Scientist: The target is a YCII-related domain-containing protein from Actinomycetes, possibly just one domain of it: MPFFAVHYTYSEATVPGRDTHRPRHRAWLADQLTAGALVTSGPYTDGSGALLLFRAESAEELRALLADDPFAREQLIDAVRIDEWLPVLGAFTD

The binder is an antibody Fv that starts as: VH: QVQLVQSGAEVKKPGASVKVSCKASGYTSSRDVNHWVRQAPGQGLEWMGYISMKFGEIKYHQNFKDRVTMTRDTSISTAYMELSRLRSDDTAVYYCARQEIGSSDYERKIYWGQGTTVTVSS VL: DIVMSQSPSSLSASVGDRVTITCKSSQSLDKEFGFDDLLAWYQQKPGKSPKLLIYWISTLKSGVPDRFSGSGSGTDFTLTISSLQPEDFATYYCQQEFEPYTFGQGTKLEIK

Where is the site?

Colleague: It centres on the target's helix around P23 to A35 and the loop that follows, with neighbouring surface on either side. Numbering runs sequentially along each chain, without an antibody scheme. All the structures and effects we discuss are computed predictions, untested by experiment.

Scientist: The first mutant combines heavy R31S and Y106G. The arginine rests on target L65, the tyrosine on target P70 and R73. Is it expected to keep, gain or lose binding?

Colleague: It likely gains binding, and becomes the current lead. The serine only grazes target A35 and the glycine target R73, while heavy K54 leaves target E57. These thinner contacts don't explain the gain.

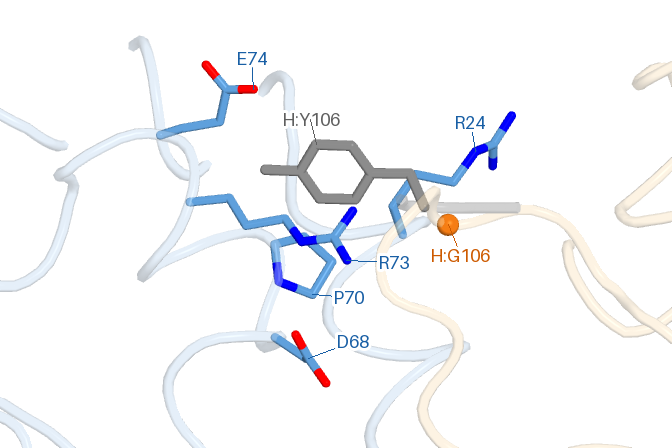
Heavy Y106G is shown near target P70 and R73, with the old side chain gray, the new residue orange and target residues blue. Each close-up shows one of several predicted models, with close polar atoms joined by dashes; a bond that most other predictions lack is treated as absent in the text.

Scientist: Heavy G102 just brushes target Q32 and D68. Does G102N lose affinity?

Colleague: No, predicted affinity rises, and the mutation is kept. Asparagine hydrogen-bonds to target Q32 and lies against L65, probably filling a partly polar space that glycine leaves empty.

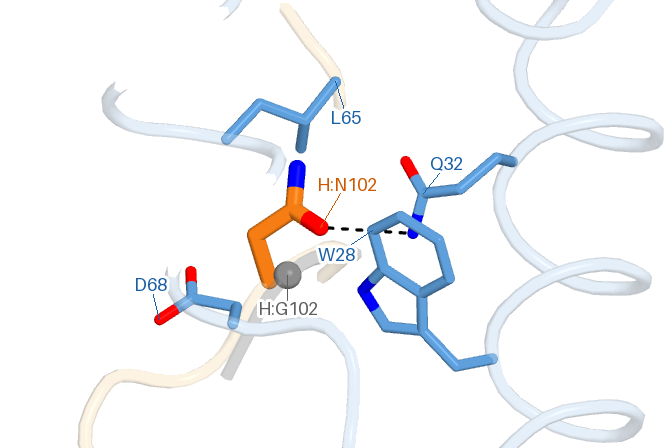
Heavy G102N is shown among target W28, Q32, L65 and D68.

Scientist: Take heavy V33N, Y50L and N102I. The valine touches target T34 and A35, the tyrosine T34, and the asparagine Q32 and L65. What is the predicted effect on binding, briefly?

Colleague: Steep decline. No reliable pose emerges, so the current lead stands. Making a nonpolar contact polar or removing a hydrogen bond could each hurt, but the causes can't be separated.

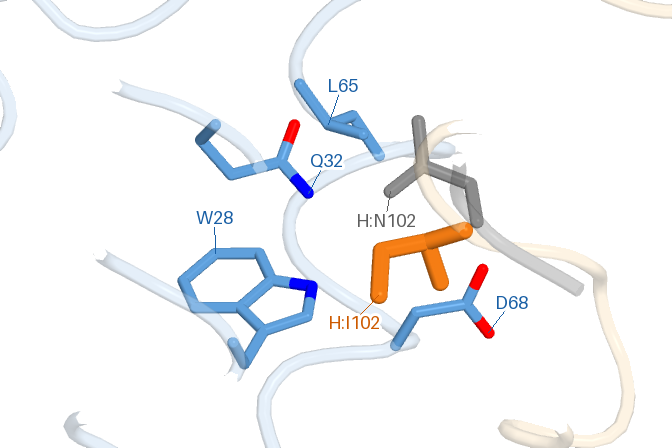
Heavy N102I is shown with target W28, Q32, L65 and D68.

Scientist: Heavy F55 covers target M1, G36, A37 and R55, while light E32 has no lasting contact. Do heavy F55Y and light E32G undermine the current lead?

Colleague: No, the mutant is predicted to keep pace, though it isn't adopted. Tyrosine retains those contacts and adds target A35, and light Y101 gains a hydrogen bond to target T34. Either aromatic ring seems to suit this loop.

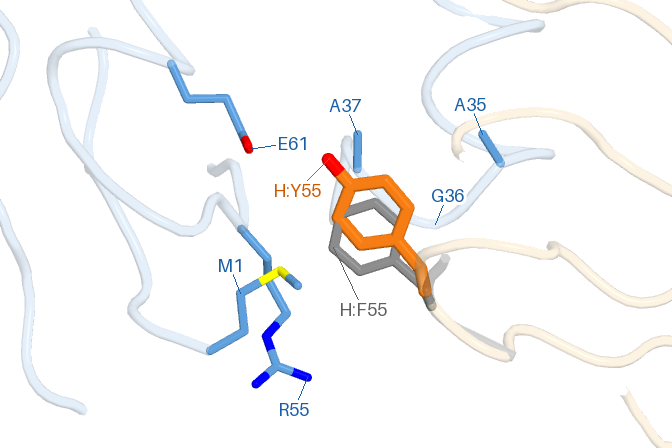
Heavy F55Y is shown beside target M1, A35, G36, A37 and R55.

Scientist: Heavy E57 lies against target G36, and heavy I101 against target D31 and A35. Should E57A with I101L keep, gain or lose binding?

Colleague: It likely loses a great deal, and is dropped. The model finds no dependable pose. Isoleucine's particular branching may matter against the helix, but neither mutation is tested alone.

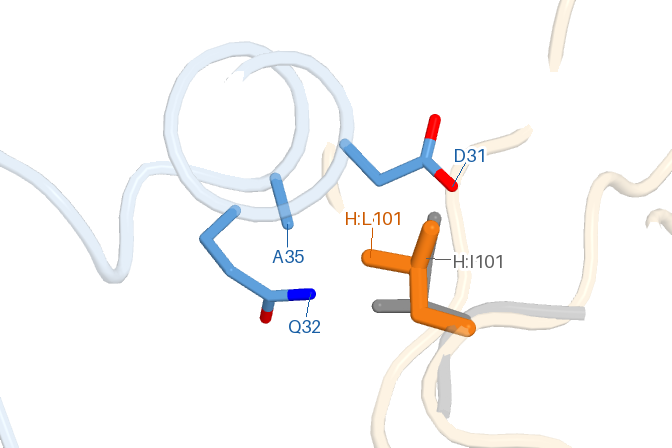
Heavy I101L is shown near target D31, Q32 and A35.

Scientist: Heavy V33 sits on target T34 and A35, and light E32 holds nothing steadily. Do heavy V33W and light E32M cost affinity?

Colleague: Yes, the predicted loss is large, with no trustworthy pose, so neither stays. Tryptophan is plausibly too bulky for the space valine occupies.

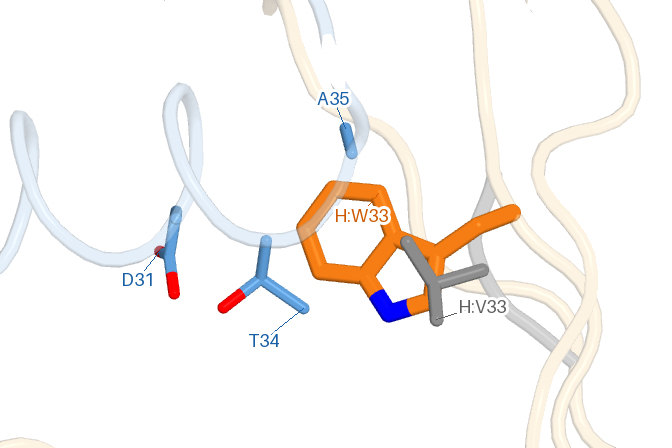
Heavy V33W is shown beside target D31, T34 and A35.

Scientist: Next come heavy E57V and light D37L. The glutamate touches target G36, and the aspartate forms a salt bridge with target R24. The predicted binding consequence?

Colleague: Improvement. Both join the current lead. Valine still touches target G36, and leucine settles against target P23 and R24. Proline's ring and arginine's hydrocarbon stem offer nonpolar surface, which may outweigh the salt bridge, though either mutation could be responsible.

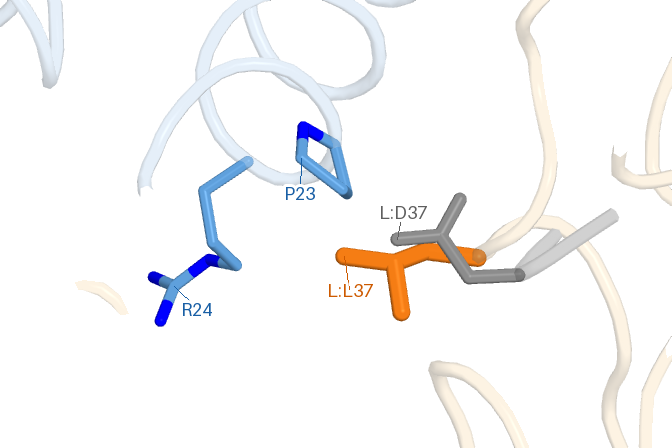
Light D37L is shown with target P23 and R24.

Scientist: Heavy K54 touches target M1 and pairs with E61, heavy N102 hydrogen-bonds to target Q32, and light W56 leans on target R24. Do heavy K54I, heavy N102Y and light W56N undermine that arrangement?

Colleague: Yes, severely in the prediction, and the mutant is set aside without a convincing pose. Giving up a charge pair, an amide's hydrogen bond and an aromatic contact together is probably too much.

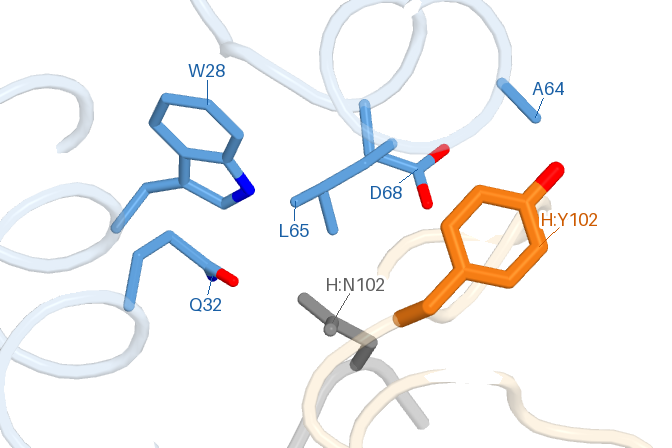
Heavy N102Y is shown among target W28, Q32, L65 and D68.

Scientist: Heavy F55S alone replaces the ring over target M1, G36, A37 and R55. Would you expect binding to hold, rise or fall?

Colleague: To fall sharply, so phenylalanine stays. Serine hydrogen-bonds to the backbone of target A35 and touches G36, but loses the ring's other partners. Light G34 and W56 gain contacts too, yet apparently nothing replaces that broad aromatic cover.

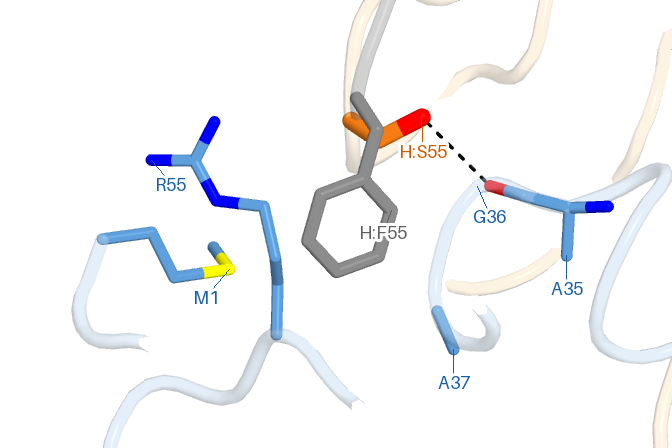
Heavy F55S is shown near target M1, A35, G36, A37 and R55.

Scientist: Heavy Y50 rests on target T34, and light L37 on target P23 and R24. Does heavy Y50L with light L37I lose affinity?

Colleague: No, modelled affinity is roughly preserved, and the current lead is unchanged. Leucine still reaches target T34, while isoleucine keeps only target P23. Light W56 picks up target A27 and heavy V57 leaves target G36, so small shifts may cancel.

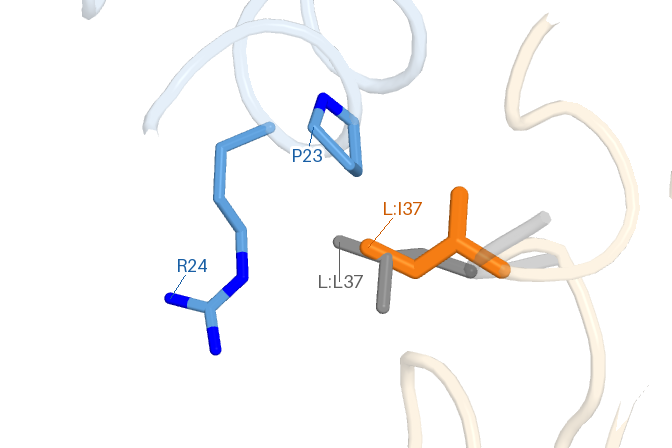
Light L37I is shown beside target P23 and R24.

Scientist: Heavy F55Q replaces the ring on target M1, G36, A37 and R55, and light L38Y a leucine on target A27. How would you sum up the predicted effect?

Colleague: A large decline, so neither is kept. Glutamine touches target M1, A35 and G36 but misses A37 and R55. The tyrosine meets target A30, and heavy S103's backbone bonds to target R73. Given the serine result, I suspect the missing ring.

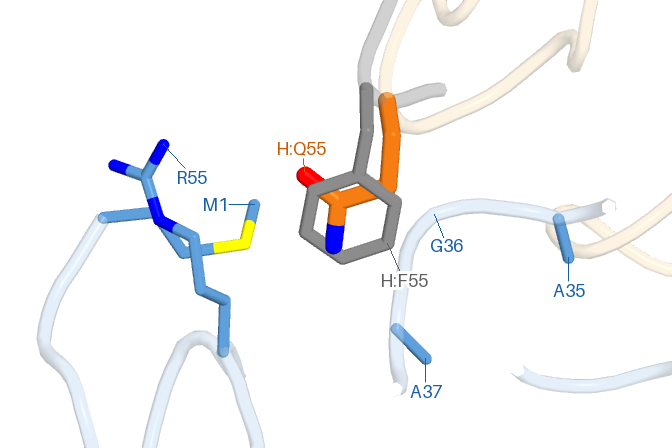
Heavy F55Q is shown with target M1, A35, G36, A37 and R55.

Scientist: Heavy S31 skims target A35, while heavy S104 and light E97 lack stable partners. Do heavy S31R, heavy S104K and light E97Q undermine the current lead?

Colleague: No, they are predicted to build on it, and all carry forward. The restored arginine forms a salt bridge with target E61, and the lysine another with target D68, while the glutamine stays unengaged. Hydrogen bonds appear from heavy Y50, heavy N102 and light G34 to target T34, W28 and R26 respectively, although heavy V57 and light L38 lose contacts. Matching the acidic patch is a plausible reason, but no mutation is isolated.

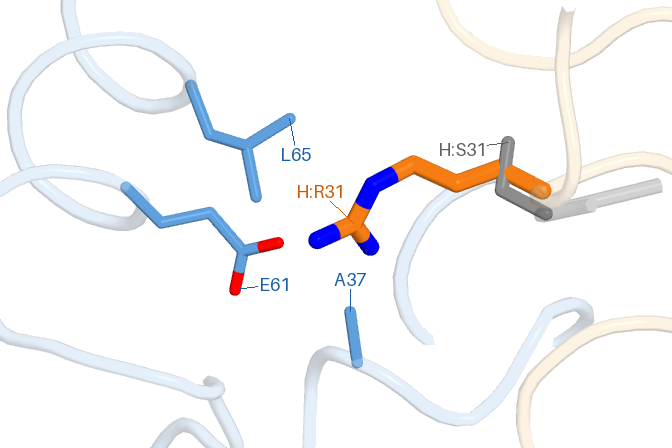
Heavy S31R is shown near target A37, E61 and L65.

Scientist: Light F35 spans target R26, A27 and A30, and light L37 covers target P23 and R24. Is F35V with L37W expected to keep, gain or lose binding?

Colleague: It likely loses binding, and isn't retained. Tryptophan keeps leucine's partners and light L38 regains target A27, but valine scarcely reaches target A30. It seems too short to cover the helix.

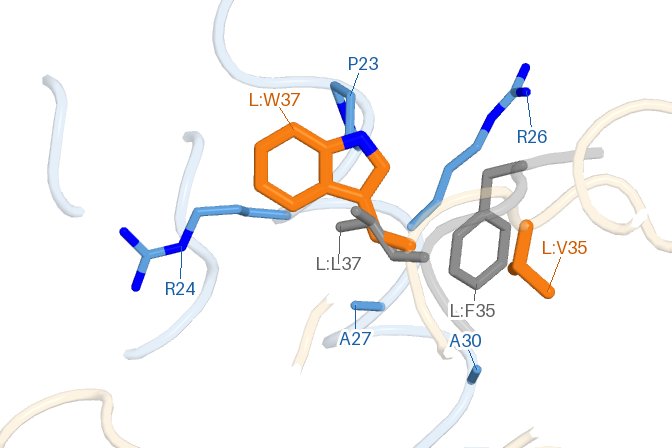
Light F35V and L37W are shown along target P23, R24, R26, A27 and A30.

Scientist: Consider light F35Y, T59S and F98Q. Light F35 covers target R26, A27 and A30, light T59 hydrogen-bonds to target R24, and light F98 touches target A30. Is affinity lost?

Colleague: Yes, computed affinity drops, so the current lead stays. Tyrosine keeps only target A30, and the serine and glutamine disengage. Hydrogen bonds to target T34 also vanish while other contacts form, suggesting a shifted fit that I can't assign to one mutation.

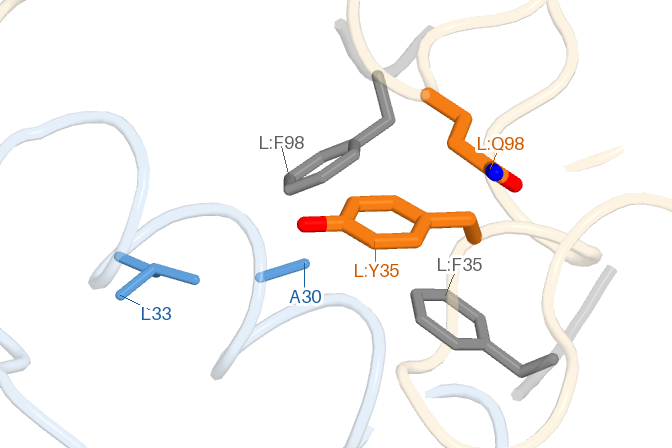
Light F35Y and F98Q are shown near target A30 and L33, with the old binder laid onto the new pose.

Scientist: Heavy S52 hydrogen-bonds to target A35's backbone, heavy G106 grazes target R73, and light G34's backbone bonds to target R26. In brief, what is predicted for heavy S52Y, heavy G106Y and light G34A?

Colleague: Severe decline. There is no credible pose, and none is kept. The starting design accommodates heavy Y106, so I lean toward crowding at heavy 52 or strain at light 34.

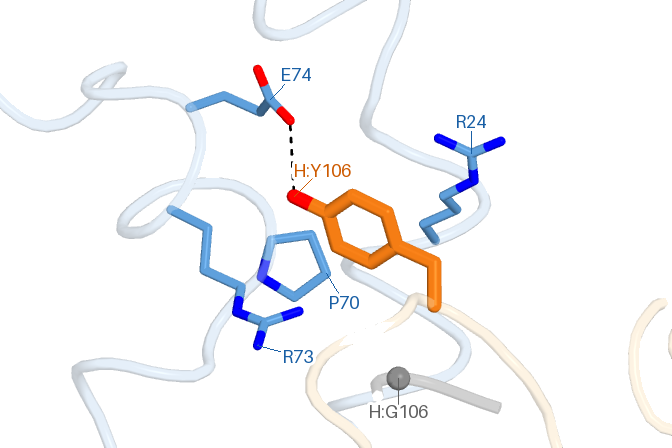
Heavy G106Y is shown beside target R24, P70, R73 and E74.

Scientist: Heavy R31 pairs with target E61, and heavy N102 hydrogen-bonds to target W28 and D68 while touching L65. Do R31K and N102K undermine that?

Colleague: Yes, predicted binding weakens, and both are discarded. Heavy K31 merely brushes target A35, heavy K102 finds no steady partner, and heavy Y50 loses its hydrogen bond. Positive charge alone seems insufficient here without suitable reach and geometry.

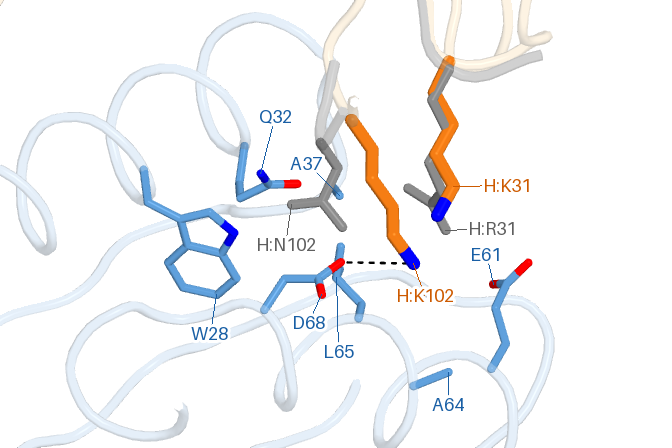
Heavy N102K and R31K are shown among target W28, Q32, E61, L65 and D68.

Scientist: Heavy Y50 and S52 hydrogen-bond to the backbone of target T34 and A35 respectively, and light W56 lies on target R24 and A27. Should heavy Y50S, heavy S52V and light W56Y keep, gain or lose binding?

Colleague: They likely lose it heavily, and aren't carried on. The new tyrosine keeps tryptophan's partners, but serine loses target T34, and valine touches target A35 without bonding. Heavy F55 and light F35 also shed contacts, so the heavy mutations may loosen the hold on the helix end.

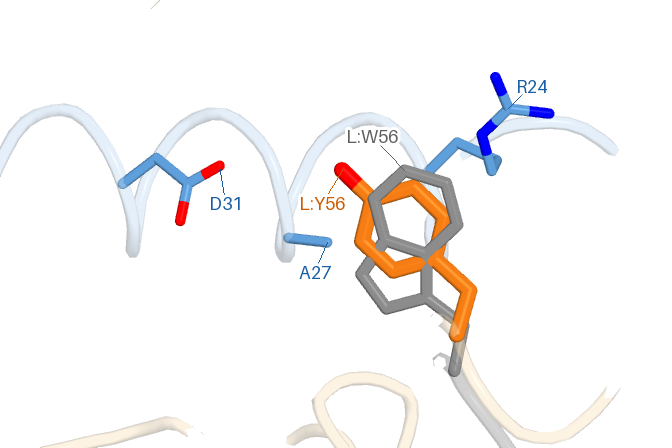
Light W56Y is shown with target R24, A27 and D31.

Scientist: Heavy Y50 both rests on target T34 and bonds to its backbone. Does Y50L alone lose affinity?

Colleague: No, predicted affinity is about the same, and the current lead keeps tyrosine. Leucine still sits against target T34, so the hydrogen bond looks dispensable. That also points to heavy V33N or N102I as the likelier trouble in their earlier combination with Y50L.

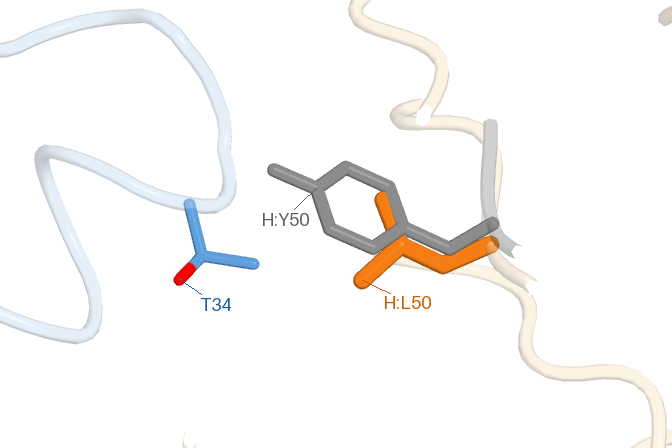
Heavy Y50L is shown beside target T34.

Scientist: Which design comes out best overall?

Colleague: The one carrying heavy E57V, G102N, S104K and Y106G with light D37L and E97Q, heavy 31 having returned to arginine. It is predicted to bind far better than the start, with a confidently modelled interface: VH: QVQLVQSGAEVKKPGASVKVSCKASGYTSSRDVNHWVRQAPGQGLEWMGYISMKFGVIKYHQNFKDRVTMTRDTSISTAYMELSRLRSDDTAVYYCARQEINSKDGERKIYWGQGTTVTVSS VL: DIVMSQSPSSLSASVGDRVTITCKSSQSLDKEFGFDLLLAWYQQKPGKSPKLLIYWISTLKSGVPDRFSGSGSGTDFTLTISSLQPEDFATYYCQQQFEPYTFGQGTKLEIK

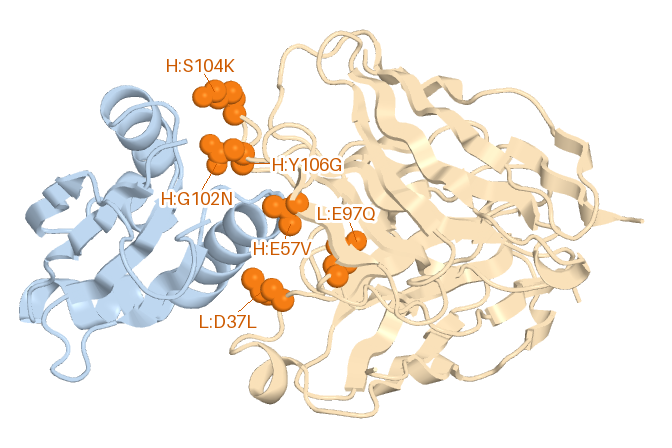
The whole final complex is shown with the target pale blue, the binder pale orange and side chains that differ from the start as orange spheres.

Scientist: So what does this target want from a binder?

Colleague: The predictions favor an aromatic ring at heavy 55 over target M1, G36, A37 and R55, and asparagine at heavy 102 among target W28, Q32 and D68. Single mutations support both, and show that heavy 50 accepts leucine as well as tyrosine.

Evidence from combined mutations is less certain. It favors compact heavy V33 and S52 at the helix end, and heavy I101 beside target D31, which heavy Q99 and R108 also engage. It favors heavy R31 and K104 facing target E61 and D68, phenylalanine at light 35 along the helix, and leucine or isoleucine at light 37 against target P23.

The predictions argue against nonaromatic polar residues at heavy 55 and, more tentatively, against bulky ones at heavy 33 or 52, shrinking light 35, or adding charge at heavy 102 at the expense of its hydrogen bonds.